User: The target is an ACT domain-containing protein from unclassified Theionarchaea.

Target sequence: MKNYWIVKVEGGSLTLPQELVDILRIQSGAYVLIEADSRSREAVLTRLAPSGVELVEMNLMMRNVPGAMAKVDTLLGGCNVNIIYAEGEMVEDEPDLYTSVKMLDIRNTAVSIEELEKKLTSLEEVMDVKFIKF

Starting minibinder: GADVEFTPRVDGDELTVTARVEGEPNVVFVFDLERNLFRVPAVDADGDDDAFPAFRFRARINQDRADPDDLLARVEVGGVRLDLTNADVDALS

Backbone model:
């Protein structure tokens, strides 16, 4: 089975061969996670969501205390917002603070982004929240 | 690296992956198998709420269930990774 392609970059763009698109299942409207390593100058592409999913990125700054993440994730679930990707880490040099990025599928929620932000910032443990649309 | 032990468990529609990190509180990840989506359950931890680990974490769930050999869920804590295929999760049921 062929598992490599050589593609010429044109005008700062990269056109994926159709066979690769089919293998990765990244037809128009899909979301792709790209993870780059600047030391090796390599990147890995993974489909994050198929076409038809409506994603929003959520960036959080919160207190690093027991139950803080669970409160946030429970609030999102209660609003019918699904988390399909999440990462988090302690803030460098500030061990009492935690930062997290989540990719949210919002297709099934009746709650607006503004209302979600308001609900999230009402939590004592949440210091900041920012939503980024694609 | 760090010593991380993952314990996946399936109970009905729910996949739970508990990451035990030596010297740190446990990290728990919950996935909804019926919808093939990451879900936080309504049930809080049993009063043993864990702080976030000092290590970086990542979690994601694949949106397609077409092939038993396809990856369903990936969890990473402190550079240690657990990959569960659709077949792996079926075997835990």
């Amino acid at each position: 089975m062929k598992n490599y392609w050589i593609v010429k970059v044109e005008g700062g763009s990269l056109t994926l061969p159709q066979e690769l698109v089919d293998i990765l299942r990244i037809q128009s409207g899909a979301y792709v996670l790209i993870e780059a390593d600047s030391r090796s100058r390599e990147a890995v592409l993974t489909r994050l969501a198929p076409s038809g999913v409506e994603l929003v990125e959520m960036n959080l700054m919160m207190r690093n205390v027991p139950g803080a993440m669970a409160k946030v994730d429970t609030l999102l679930g209660g609003c019918n917002v699904n988390i399909i990707y999440a990462e988090g880490e302690m803030v460098e040099d500030e061990p009492d603070l935690y930062t997290s990025v989540k990719m949210l599928d919002i297709r099934n929620t009746a709650v607006s982004i503004e209302e979600l932000e308001k609900k999230l910032t009402s939590l004592e443990e949440v210091m900041d929240v920012k939503f980024i649309k694609f | 690296g760090a010593d991380v032990e993952f314990t996946p468990r399936v109970d009905g529609d729910e996949l739970t992956v508990t990451a035990r990190v030596e010297g740190e509180p446990n990290v728990v990840f919950v996935f909804d198998l019926e919808r093939n989506l990451f879900r936080v359950p309504a049930v809080d931890a049993d009063g043993d709420d864990d702080a976030f680990p000092a290590f970086r974490f990542r979690a994601r769930i694949n949106q397609d269930r077409a092939d038993p050999d396809d990856l369903l869920a990936r969890v990473e804590v402190g550079g240690v990774r657990l990959d569960l295929t659709n077949a792996d999760v079926d075997a835990l049921s």

All structures and outcomes here are computed predictions, with no binding measurements behind them.

Is the binder swap F57→V likely to strengthen binding?

Expert: No, it is predicted to be neutral, so the starting design remains the template, the best design so far. In a binder strand, F57 lies against target A86, E87, G88 and Y98. Valine reaches only G88 but keeps the backbone hydrogen bond to it, which may matter more than the ring.

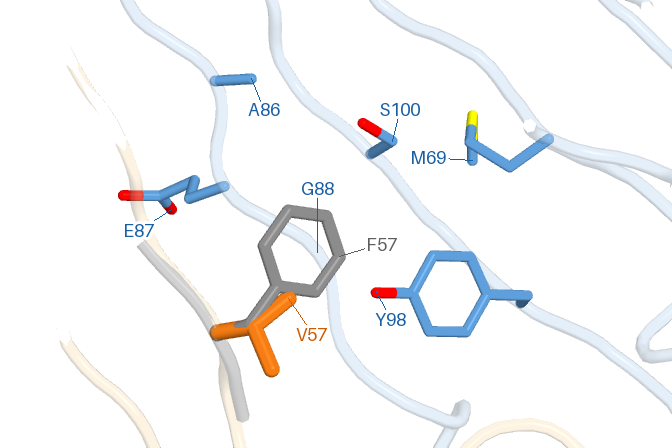
F57→V, with the old side chain gray, the new one orange and target residues, including A86, G88 and Y98, blue. These views use one predicted model apiece and draw its polar contacts as dashes; a bond that most other predictions lack is treated as absent in the text.

User: Could V40→L/A59→I weaken the interaction with the target?

Expert: Yes, it is predicted to weaken it. In the template, loop residue V40 grazes target A70 and D73, while strand residue A59 pairs its backbone with target A86. The candidate cannot be placed reliably on the target, so there are no new contacts to explain the loss.

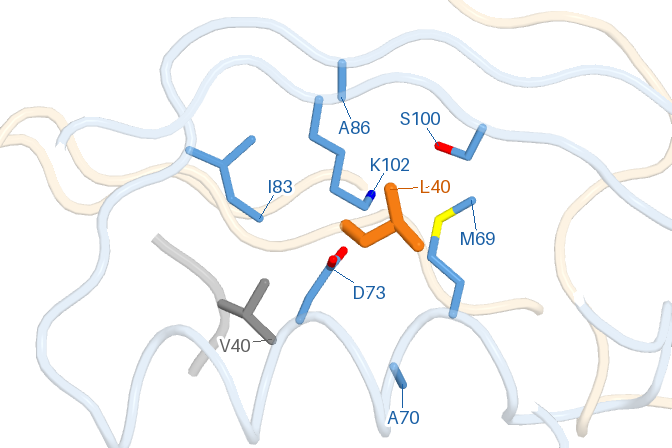
V40→L, laid onto the template's pose, near target M69, A70 and D73.

User: Rate A51→V: helps, hurts, or neutral?

Expert: Neutral, by prediction. Binder A51 sits in a loop against target P66. Valine makes no lasting contact with the target, which suggests that this small contact is dispensable.

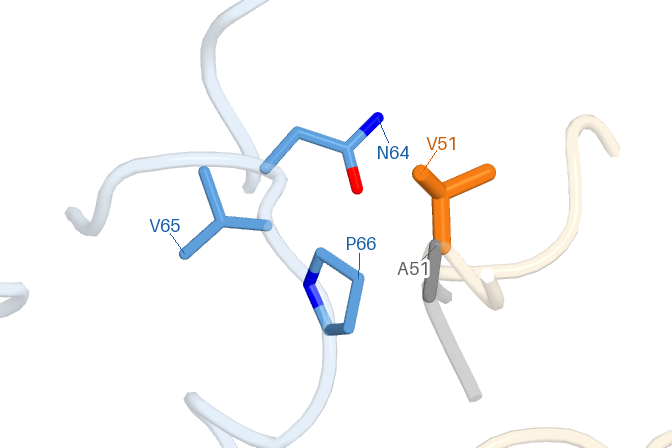
A51→V beside target N64, V65 and P66.

User: Sort A51→D into one of three bins: stronger binder, weaker binder, or no change.

Expert: No change is expected. Aspartate also lets go of target P66, and its charge finds no steady partner on the target.

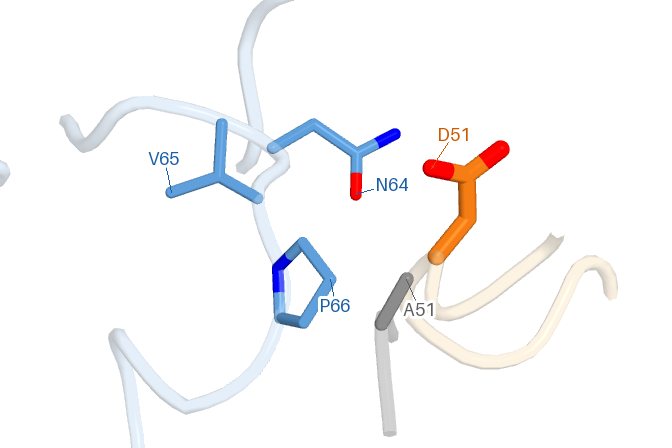
A51→D with target N64, V65 and P66.

User: Is F57→P likely to strengthen binding?

Expert: No, the prediction is weaker binding, with no dependable placement of the binder. Proline lacks an amide hydrogen and fits poorly in strands, so it may disrupt the backbone pairing with target G88 that both phenylalanine and valine maintain.

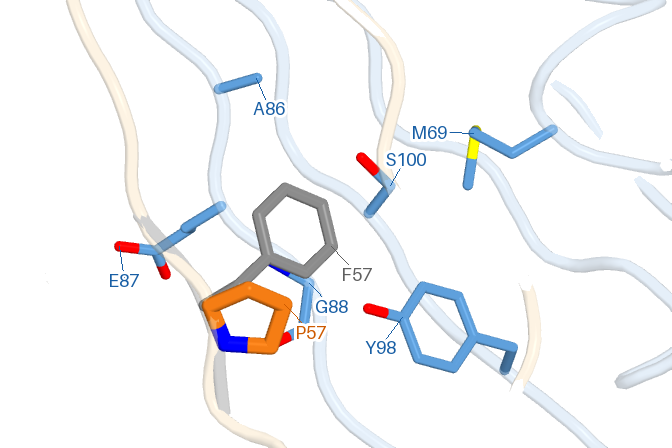
F57→P near target A86, E87, G88 and Y98.

User: Could A51→Q weaken the interaction?

Expert: Unlikely; modelled binding stays similar. Glutamine only brushes target P66, while its binder neighbour D50 settles against that proline, perhaps making up for the alanine's contact.

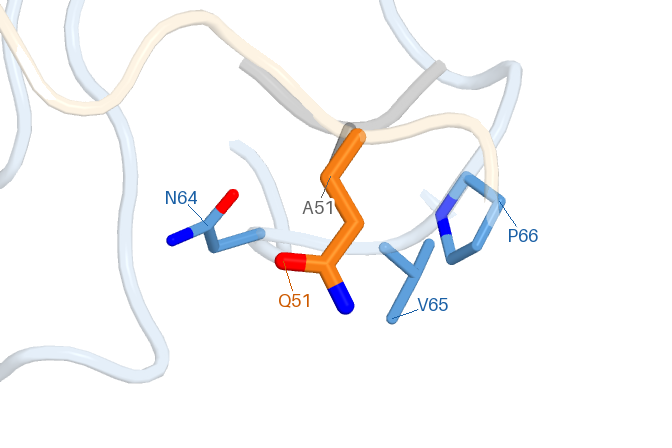
A51→Q next to target N64, V65 and P66.

User: Rate A51→F: helps, hurts, or neutral?

Expert: Neutral in the predictions. Phenylalanine rests on target P66 just as alanine does. With branched, acidic, polar and aromatic replacements all faring alike, this side chain seems to matter little.

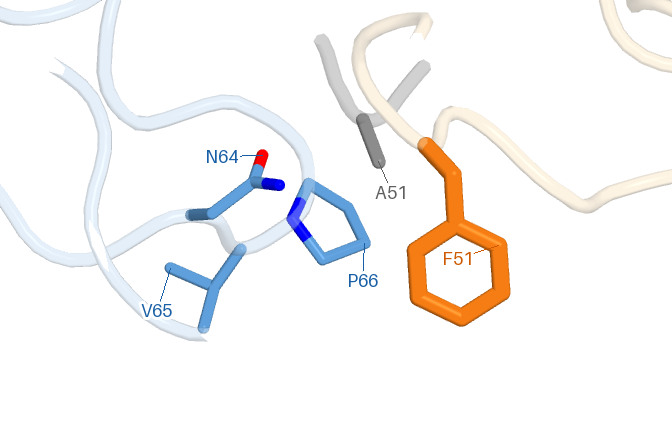
A51→F alongside target N64, V65 and P66.

User: Where does D50→A belong: stronger binder, weaker binder, or no change?

Expert: Stronger binder, by a large predicted margin, and this candidate becomes the template. Loop residue D50 skims target P66, and alanine only skims V65, P66 and G67. Elsewhere, binder A54 gains target M90, while binder F52 loses its packing against target M62, N64 and A68.

These contacts do not explain so large a gain. One possibility is that removing a charge makes it less costly to shed water beside this uncharged target loop.

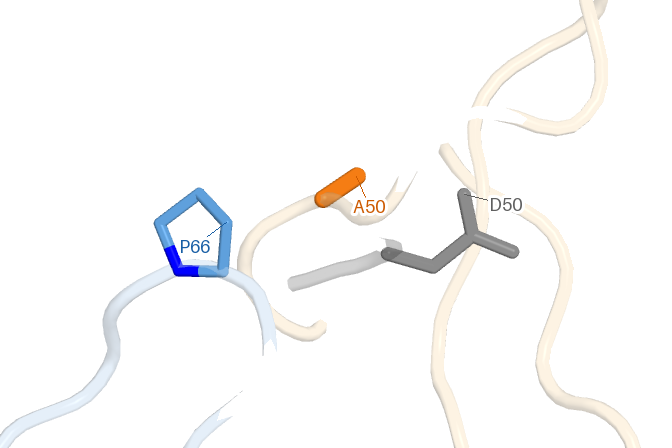
D50→A beside target P66.

User: Is D49→K/R58→Y likely to strengthen binding?

Expert: No, predicted binding is far weaker. Strand residue R58 forms a salt bridge with target E35 and touches E87, whereas tyrosine leans on target Y85 instead. In the binder loop, lysine meets target P66 and G67 more loosely than D49 does. Losing a positive charge beside two glutamates is a plausible cause, but neither swap is tested alone.

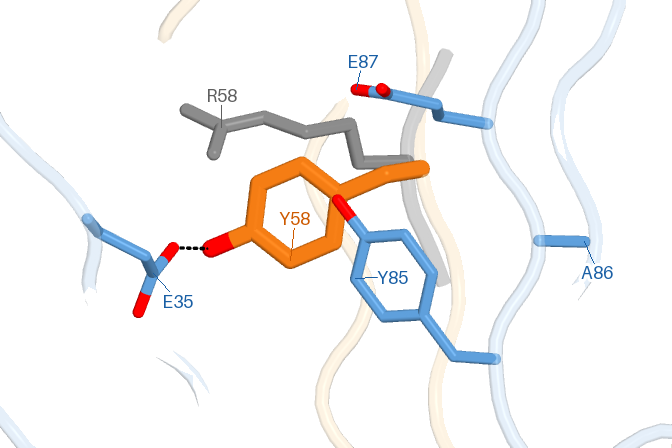
R58→Y among target E35, Y85 and E87.

User: Could L37→S weaken the interaction?

Expert: Unlikely; it is predicted to stay similar, so the template keeps leucine. L37, in a binder strand, hardly reaches target G77. Serine sits against target N82 and hydrogen-bonds to the I83 backbone, and binder F38 pairs with that backbone too. Losses elsewhere may offset this, including the hydrogen bond from binder F52 to target N64.

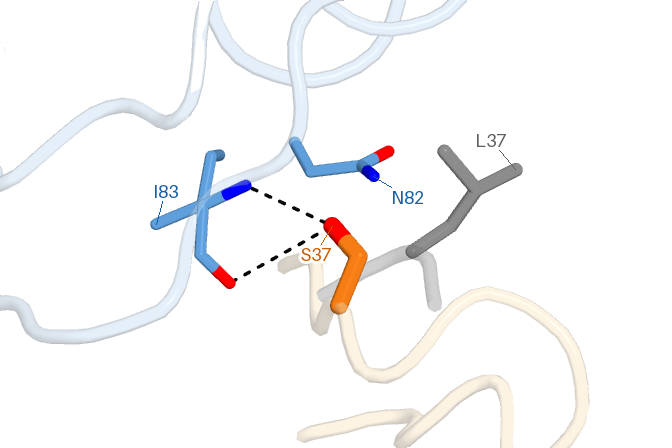
L37→S near target N82 and I83, with the old binder laid onto the new pose.

User: Rate V40→H/D49→Y: helps, hurts, or neutral?

Expert: Hurts, according to the prediction. Histidine keeps V40's backbone hydrogen bond to target D73, and adds contact with M69 and a hydrogen bond to K102. Tyrosine keeps D49's contacts with target P66 and G67 and adds A70. The added contacts do not account for the decline, and either swap could be responsible.

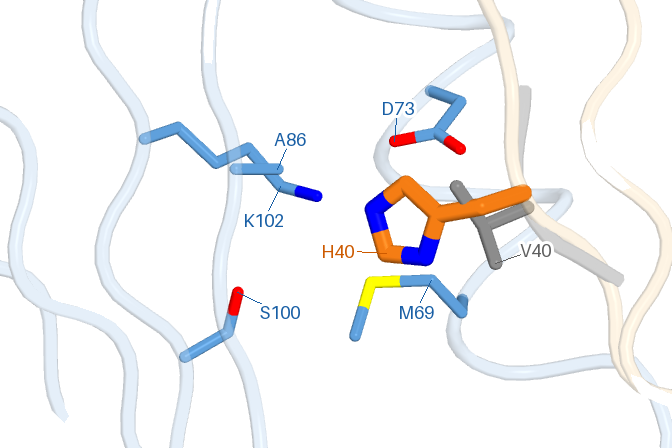
V40→H with target M69, D73 and K102.

User: Sort F52→V/D64→I: stronger binder, weaker binder, or no change?

Expert: A much weaker binder is predicted. Both positions lie in binder loops. Valine retains F52's contact with target Y98 but loses M69 and the backbone hydrogen bond to N64. Isoleucine trades D64's salt bridge with target R25 for contact with R47 and P50, and binder D70 loses its bridge to R25 as well. Reduced hydrophobic cover, lost charge pairing or both could explain it.

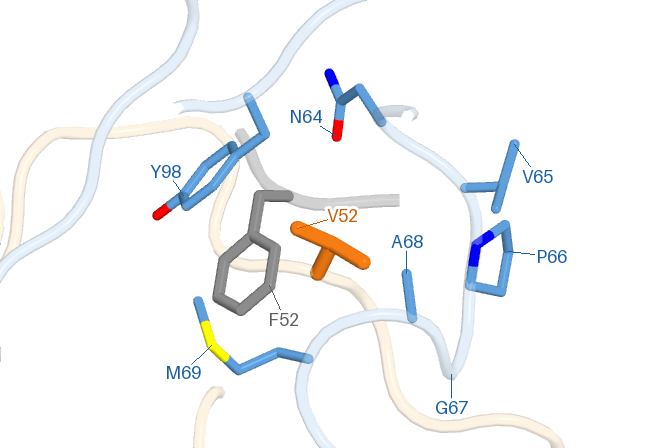
F52→V near target N64, M69 and Y98.

User: Is R39→S likely to strengthen binding?

Expert: No, it is computed to be neutral. Arginine and serine both touch target D73 from this strand position. The arginine makes no salt bridge there, which may be why its charge is not missed.

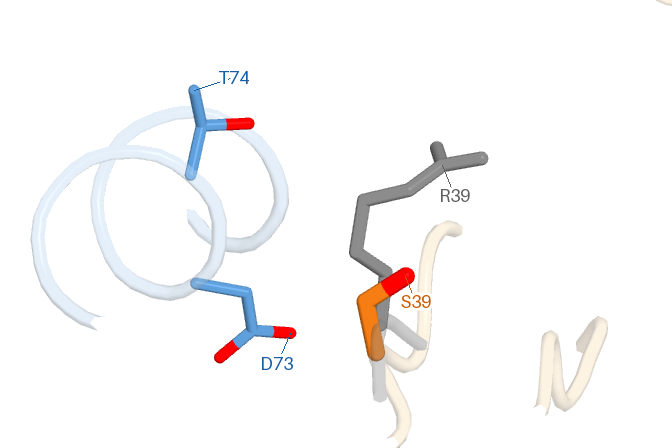
R39→S beside target D73 and T74.

User: Could R56→K/A59→L weaken the interaction?

Expert: Yes, and the predicted drop is large. In the binder loop, lysine stays against target E89 but loses R56's salt bridge with E87. Leucine preserves A59's backbone bond to target A86, while binder A54 parts from target M90. Lysine's shorter reach may matter, as may extra bulk in the strand, but the two effects cannot be separated.

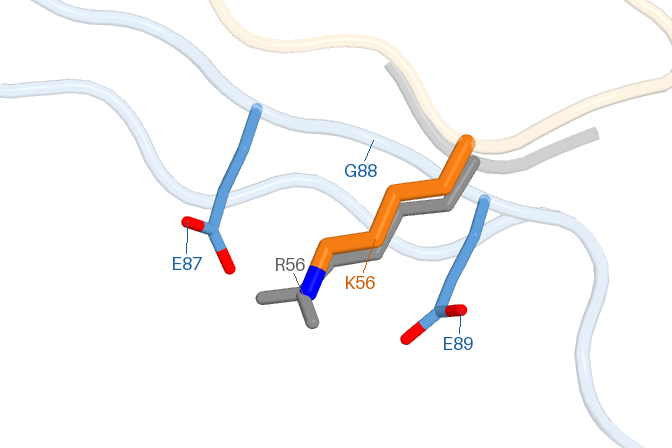
R56→K with target E87, G88 and E89.

User: Rate L37→S/D49→F: helps, hurts, or neutral?

Expert: Helps, by prediction, and both swaps join D50→A in the template. Phenylalanine covers target P66 and G67, as aspartate does, and extends to A70, a largely nonpolar patch that should suit a ring. Serine again meets target N82 and bonds to the I83 backbone, with binder F38 pairing alongside. Binder R35 and F57 gain target G77 and M69 respectively, though binder D70 loses its salt bridge to target R25.

Since L37→S alone is neutral, D49→F seems to tip the balance, either by itself or in cooperation with the serine.

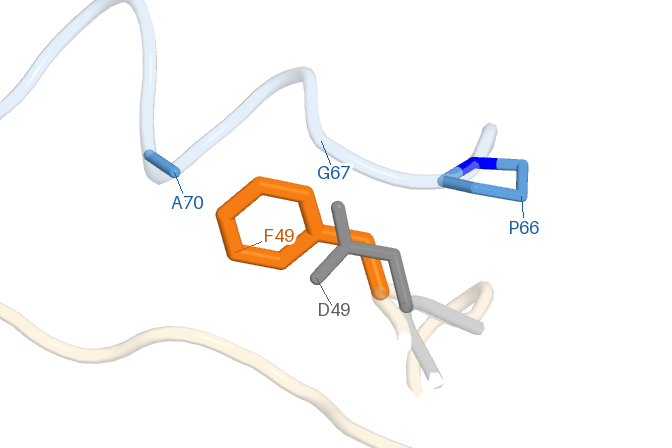
D49→F beside target P66, G67 and A70.

User: Which bin fits A51→F/F52→T: stronger binder, weaker binder, or no change?

Expert: Weaker binder, as modelled. The new F51 takes over F52's role, with a backbone hydrogen bond to target N64 and contact with M69 and Y98, while threonine only grazes target M90. Binder A54 and R58 lose target M90 and Y85 respectively. The loop appears to shift to keep a ring on that patch, possibly at its neighbours' expense.

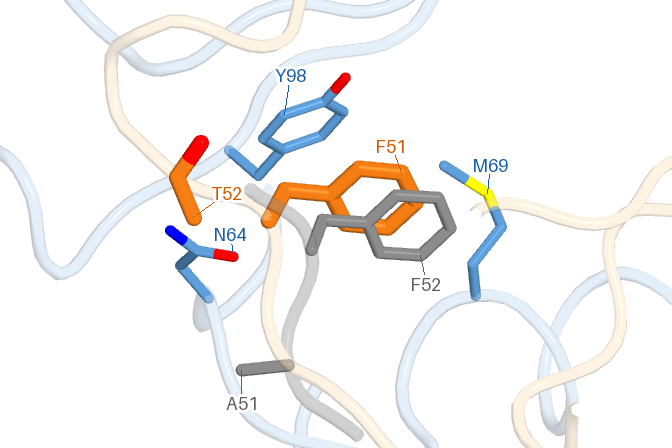
A51→F/F52→T near target N64, M69 and Y98, with the old binder laid onto the new pose.

User: Is V40→D/R60→L likely to strengthen binding?

Expert: No, it is expected to weaken it greatly. Aspartate keeps V40's backbone bond and gains a salt bridge with target K102, but brings its negative charge close to target D73. In the strand, leucine holds R60's contact with target Y85 and loses T46. Binder R35 and F57 also give up target G77 and M69. Charge repulsion may outweigh the gains, which include salt bridges to target R25, though R60→L could also be the cause.

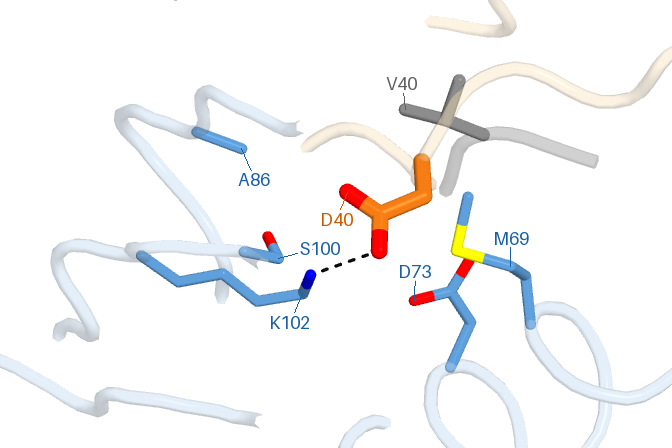
V40→D among target M69, D73 and K102.

User: Which candidate comes out best overall, and what does this target want from a binder?

Expert: The best carries L37→S/D49→F/D50→A. It is predicted to bind far better than the starting design, with a confidently modelled interface.

Its sequence: GADVEFTPRVDGDELTVTARVEGEPNVVFVFDLERNSFRVPAVDADGDFAAFPAFRFRARINQDRADPDDLLARVEVGGVRLDLTNADVDALS

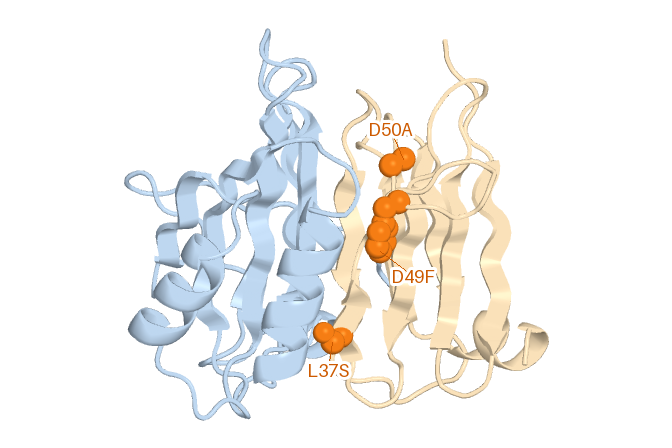
The final complex, with the target pale blue, the binder pale orange and the side chains of L37→S/D49→F/D50→A as orange spheres.

The predictions favor a binder that pairs its backbone with the target strand from I83 to G88, through binder F38, I61, A59 and F57. Position 57 tolerates valine but not proline, and serine at 37 adds a hydrogen bond, though it brings no gain alone.

Near target P66, they favor nonpolar side chains over the starting aspartates: alanine at binder position 50, the clearest single gain, and phenylalanine at 49 alongside S37. An aromatic ring at 52 appears to suit target M69 and Y98, while binder position 51 is permissive and 39 accepts serine.

Around this core, the favored design pairs opposite charges, with binder R56 and R58 facing target E35, E87 and E89, and binder D64 facing target R25 and R47. Candidates that replace these binder residues, F52 or R60, enlarge A59, or put a larger or acidic side chain at V40 all fare worse. Those changes are best avoided, although each comes paired with another swap, so its individual cost remains uncertain.